Q: What is the target?

A: An HTH psq-type domain-containing protein from an unclassified Rathayibacter, possibly just one domain of it. The binder is a nanobody.

Q: The target sequence is: MRLSDEQKTKLAAEYAAGGNIRQLAMSWGVSREAVRSALKQQHVPVRQVVLTENQLEDAASMKTRGWSLNQLGALYGVDPKTMKARLLARAQGSE

The starting nanobody is: DVQLVESGGGLVQPGGSLRLSCAASESISSLDLMAWYRQGPGEQRELVAVINGNGVALYADSVKGRFTISRDNAKNMVYLLMSNLRPEDTAVYYCNRLGRGPWGQGTQVTVSS

In silico complex, binder last:
Amino acid sequence: MRLSDEQKTKLAAEYAAGGNIRQLAMSWGVSREAVRSALKQQHVPVRQVVLTENQLEDAASMKTRGWSLNQLGALYGVDPKTMKARLLARAQGSE
Amino acid sequence: DVQLVESGGGLVQPGGSLRLSCAASESISSLDLMAWYRQGPGEQRELVAVINGNGVALYADSVKGRFTISRDNAKNMVYLLMSNLRPEDTAVYYCNRLGRGPWGQGTQVTVSS
């Protein structure tokens, strides 16, 4: 599915309002690469997903209390495998 | 640390509605998760709802479909709209940055006929 210039502008505005690339790809029915290409064409820099130490500690606490990696991934805007890897890295004393 | 002040609690009948408010003393980062907790008599404090800066919300199973968490980053406010209240929702409700930092005094919600 090709995005029109008007659609790319609207998608970029949603990204600037806090949307992440994964969520936008799902809601617009396009690939993540199409979202990135649209942002590039609109001159919008792609944000890096960075979880702070406090965010990772919070996520670890939620995981211990039974919240799933899928739920945590949705909350932090990362996939469940990334969430698992980040929690493991923190537990190994990256401080 | 961010200071959080809860308000909007009260006495309501079963089936009723309340909207709780949480005022933050300084700007809440769009990356911070904001949450509501509750603690009933003789119980541990439990996470009720959490919301990220994009509006993605998660709820405890016990309140799913009845409670709605929202946030207004421009006003440094977090809200909990509670609908179809039940006696088991009776608790002190607390707002927090996902269990980190200081806890406020909370706001009492009592659901009784």

Where is the site?

A: Numbering each chain sequentially, the nanobody begins on the target's helical Asp58, Met62, Gln71, Ala74, Leu75 and Tyr76, and loop residue Trp67. All structures and all gains, losses and ties described here are computed, not measured.

Q: In the first trial, is complex formation favoured by mutating the nanobody's Leu33 to Tyr and Asn54 to Ser?

A: Disfavoured, by prediction. Leu33, in CDR1, rests against the target's Leu75 and Tyr76, while CDR2's Asn54 has no stable partner. The variant cannot be placed reliably, and neither mutation can be singled out.

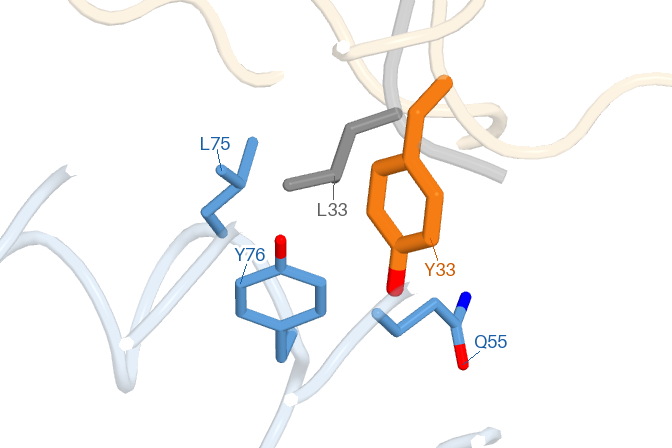
Leu33 to Tyr near Gln55, Leu75 and Tyr76, with the old side chain gray, the new orange and target residues blue. These views use one predicted model apiece and draw its polar contacts as dashes; the text goes by what most predictions agree on, which may be fewer bonds.

Q: With Val56 to Phe and Gly101 to Asp, is binding tighter or looser?

A: Neither; predicted affinity is similar. In CDR2, Val56 touches the target's Ala74, and Phe adds Gln23 and Leu75 as the pose shifts. CDR3 position 101 makes no lasting contact either way. The starting nanobody remains the working design.

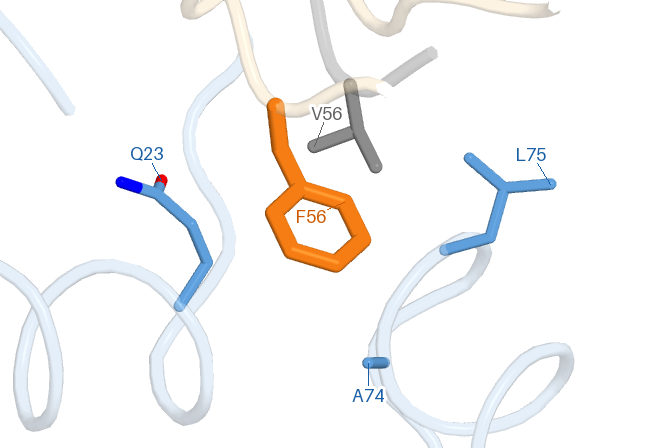
Val56 to Phe beside target Gln23, Ala74 and Leu75.

Q: Do Leu33 to Phe and Leu98 to Val strengthen, weaken or preserve binding?

A: Weaken it, by this estimate, leaving no dependable pose. CDR3's Leu98 lies against the target's Asp58 and Met62. Valine may fall short of them, though the ring at 33 could also be responsible.

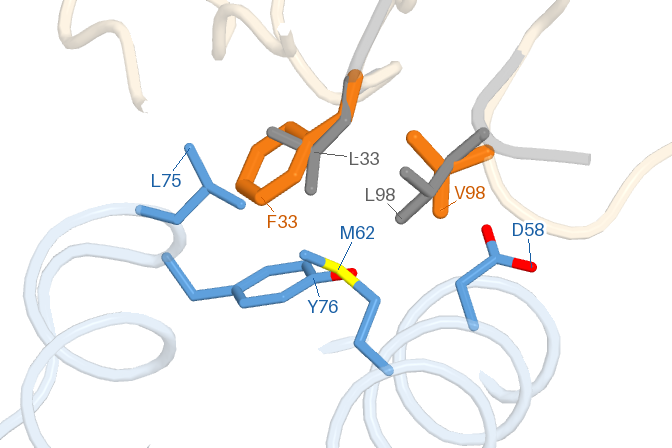
Leu33 to Phe and Leu98 to Val, with target Asp58, Met62, Leu75 and Tyr76.

Q: How do Asn52 to Glu and Arg97 to Tyr affect the favourability of binding?

A: It goes down in the prediction, and the placement becomes uncertain. CDR2's Asn52 touches the target's Leu75 and hydrogen-bonds to its backbone; CDR3's Arg97 has no regular contact. A charge beside that leucine may be costly, but the mutations are not separated.

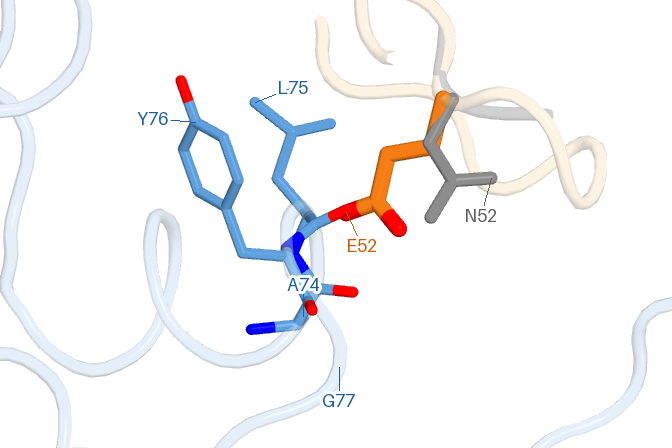
Asn52 to Glu near target Ala74, Leu75, Tyr76 and Gly77.

Q: After Asp32 to Glu, how well does the nanobody bind?

A: About as well, by prediction. CDR1's Asp32 only grazes the target's Gln55, and Glu keeps the charge without finding a partner, so little seems at stake.

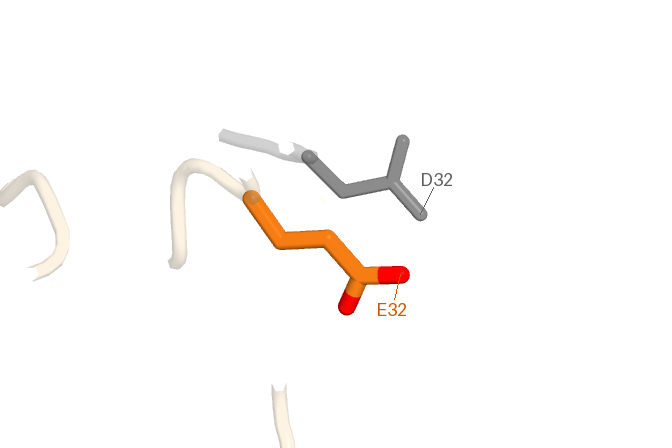
Asp32 to Glu, with no target residue near enough to draw.

Q: Could Leu33 to Ala give a tighter hold?

A: No, the predicted hold stays similar. Alanine gives up the packing against the target's Leu75 and Tyr76, suggesting that leucine contributes little there.

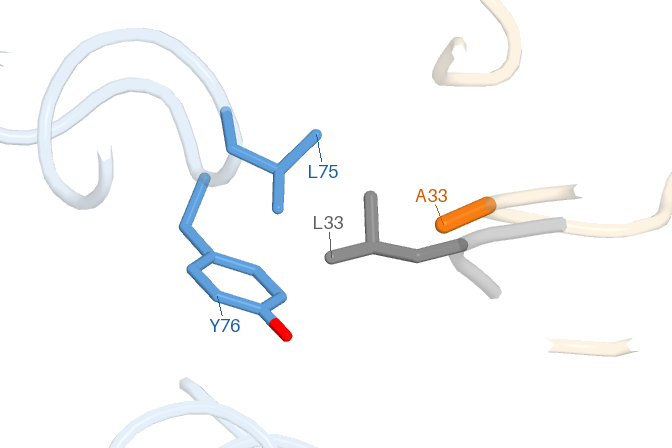
Leu33 to Ala beside target Leu75 and Tyr76.

Q: Is complex formation favoured by Leu33 to Met with Leu58 to Tyr?

A: Disfavoured in the model, with no trustworthy pose. CDR2's Leu58 sits against the target's Trp67, Gln71 and Leu75. Tyrosine may crowd that spot, although Met33 could share the blame.

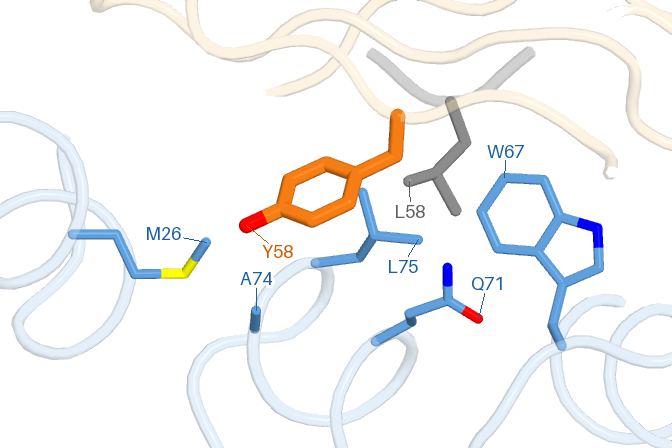
Leu58 to Tyr among target Met26, Trp67, Gln71, Ala74 and Leu75.

Q: Is the Tyr59 to Phe variant a tighter or looser binder?

A: Neither, as computed. This CDR2 residue just brushes the target's Trp67 with either ring, so the hydroxyl appears dispensable.

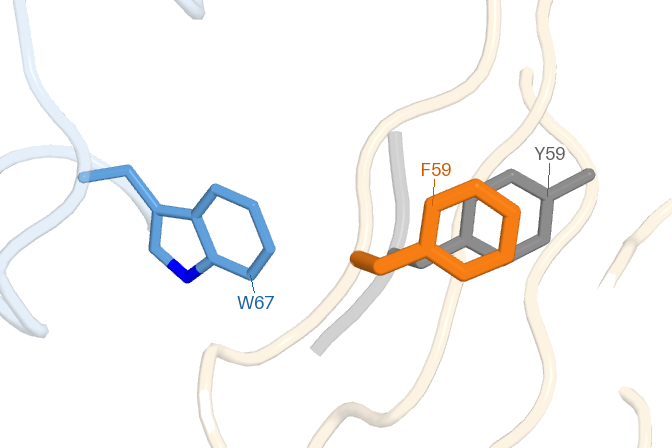
Tyr59 to Phe near target Trp67.

Q: What is your estimate for Arg100 to Met?

A: It weakens predicted binding. CDR3's Arg100 forms a salt bridge with the target's Asp58. Uncharged methionine cannot, and no convincing pose remains, so the charge pair probably helps anchor the nanobody.

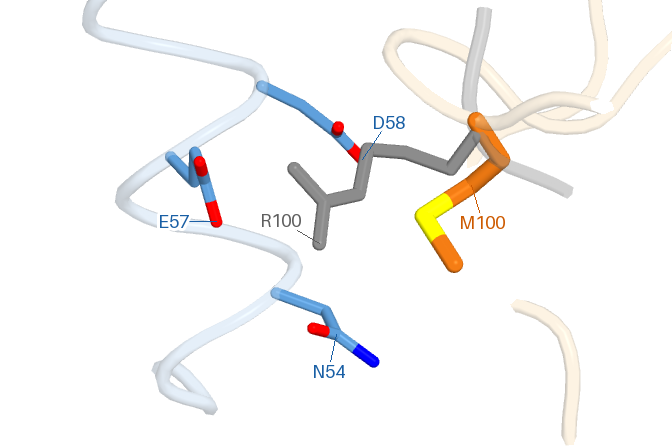
Arg100 to Met near target Asn54, Glu57 and Asp58.

Q: How does Leu58 to Val affect the favourability of binding?

A: It goes up greatly, by prediction. Valine keeps leucine's contacts with the target's Trp67, Gln71 and Leu75. Meanwhile the nanobody's Tyr59 gains a backbone hydrogen bond to Gln71, and framework Ala60 meets Trp67. The shorter side chain plausibly lets this stretch settle closer. This becomes the working design.

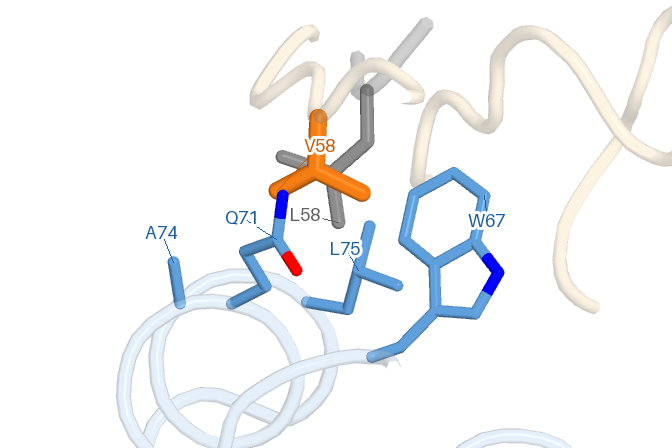
Leu58 to Val among target Trp67, Gln71, Ala74 and Leu75.

Q: After Asn54 to Val and Val56 to Ile, how well does it bind?

A: Probably about as well as the working design, the model says. Previously unengaged position 54 now meets the target's Gln23 and Ser27, Ile56 touches Met26 and Ser27 besides Ala74, and the nanobody's Leu31 reaches Gly18. Why these additions bring no gain is unclear. Neither mutation is kept.

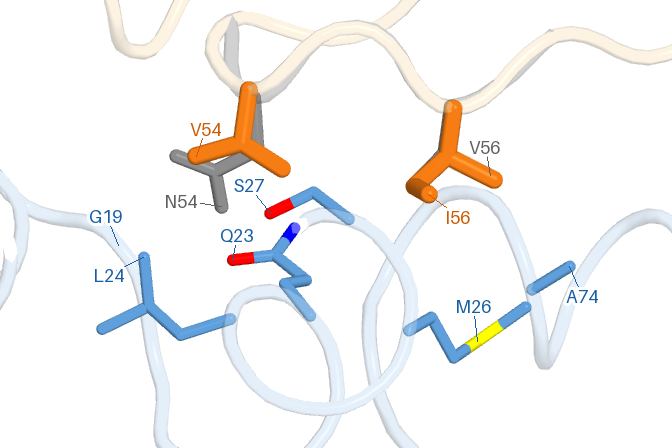
Val56 to Ile and Asn54 to Val, with target Gly19, Gln23, Leu24, Met26, Ser27 and Ala74.

Q: Could Leu33 to Tyr with Asn54 to Val give a tighter hold?

A: Yes, a tighter predicted hold. Tyr33 retains the packing on the target's Leu75 and Tyr76 and adds a hydrogen bond to Gln23, which leucine cannot offer. Val54 nestles against Gln23, Leu24 and Ser27. The nanobody's Ser30 also hydrogen-bonds to the backbone of Ala17, its Leu31 meets Gly18, and its Val56 reaches Met26.

Tyr33 fared worse alongside Ser54 and Leu58, so its value seems to depend on its neighbours. Both mutations join the working design.

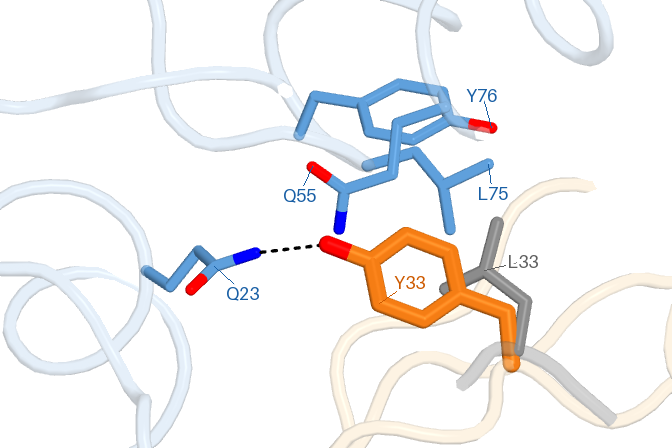
Leu33 to Tyr with target Gln23, Gln55, Leu75 and Tyr76.

Q: Is complex formation favoured by Leu31 to Thr and Val50 to Glu?

A: Strongly disfavoured, by prediction, with no reliable pose. CDR1's Leu31 covers the target's Gly18, and CDR2's Val50 touches Leu75. Both nonpolar contacts are given polar replacements, and burying a charge may be especially costly, though neither is tested alone.

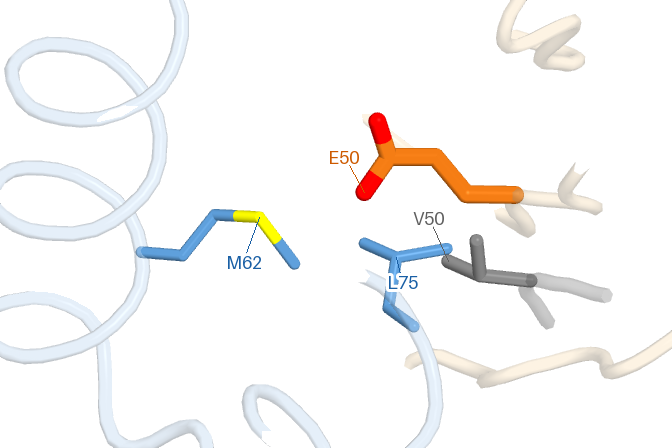
Val50 to Glu near target Met62 and Leu75.

Q: Is Val56 to Phe, by itself, tighter or looser than the working design?

A: Far looser in the prediction, and the pose becomes doubtful. Val56 now fits among the target's Gln23, Met26, Ser27 and Ala74. Phenylalanine was tolerated earlier with a shifted pose, but this more enclosed arrangement probably lacks room.

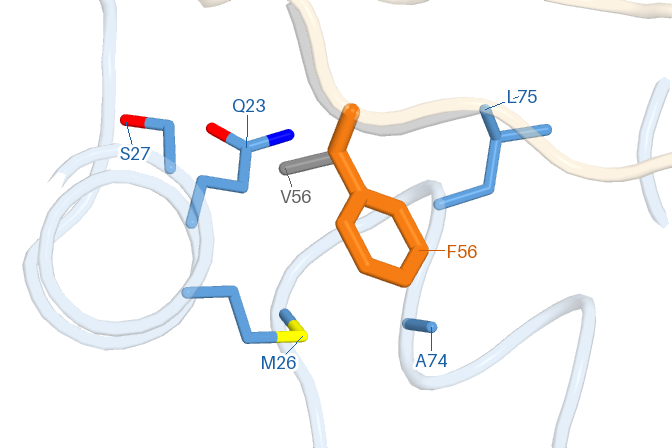
Val56 to Phe among target Gln23, Met26, Ser27, Ala74 and Leu75.

Q: Do Val50 to Tyr and Asn52 to Ser strengthen, weaken or preserve binding?

A: Weaken it sharply, by this estimate, with no credible placement. Val50 touches the target's Leu75, and Asn52 bonds to that residue's backbone. A bulky ring at 50 may not fit, but serine's share is unknown.

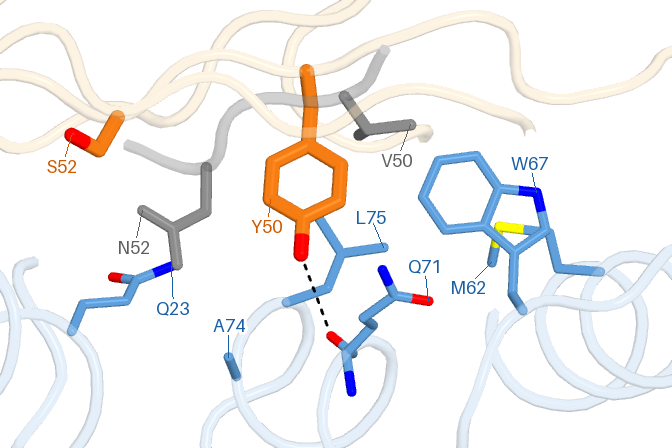
Val50 to Tyr and Asn52 to Ser, with target Gln23, Met62, Trp67, Gln71, Ala74 and Leu75.

Q: How do Ser30 to Phe and Asn52 to Ala affect the favourability of binding?

A: It goes up, as modelled. In CDR1, Phe30 trades serine's hydrogen bond for packing across the target's Glu14, Ala17 and Gly18. Ala52 loses the bond to Leu75 and only skims it and Gln23. The nanobody's Val54 and Val56 leave Ser27, and Val56 leaves Ala74. The ring's broad contact may outweigh these losses, though the credit cannot be divided. Both mutations are kept.

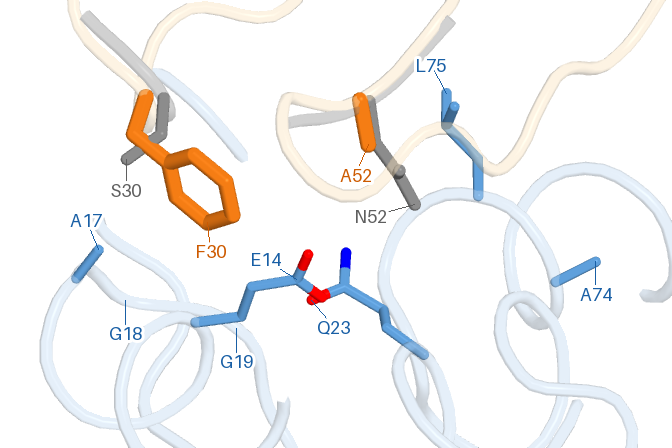
Ser30 to Phe and Asn52 to Ala, with target Glu14, Ala17, Gly18, Gly19, Gln23, Ala74 and Leu75.

Q: Which design is best overall?

A: That one, carrying Phe30, Tyr33, Ala52, Val54 and Val58. It is predicted to bind far better than the start, with a confidently modelled interface.

Its sequence is: DVQLVESGGGLVQPGGSLRLSCAASESISFLDYMAWYRQGPGEQRELVAVIAGVGVAVYADSVKGRFTISRDNAKNMVYLLMSNLRPEDTAVYYCNRLGRGPWGQGTQVTVSS

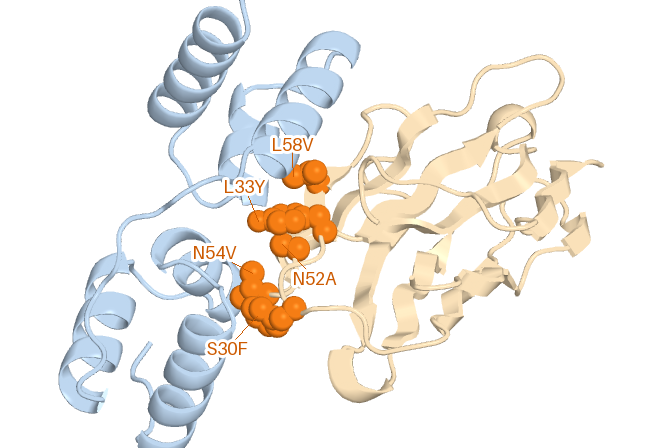
The final complex, with the target pale blue, the nanobody pale orange and mutated side chains as orange spheres.

Q: What does this target want from a binder?

A: The predictions favour compact nonpolar residues around the target's Trp67 and Leu75: the nanobody's Val58 above all, with Val50, Leu47 and Ala60. They favour a positive charge at 100 facing the target's Asp58, with Leu98 against Met62.

They also favour covering a second patch, with Phe30 and Leu31 over the target's Gly18, Val54 and Val56 around Gln23, and Tyr33 bridging Gln23 and Leu75. Positions 32 and 59 tolerate conservative changes, and the hydrogen bond from 52 appears expendable.

They argue against removing the salt bridge or putting a ring at 56 once it is enclosed. Less certainly, because these come from paired mutations, they discourage rings at 50 or 58 and acidic residues at 50 or 52.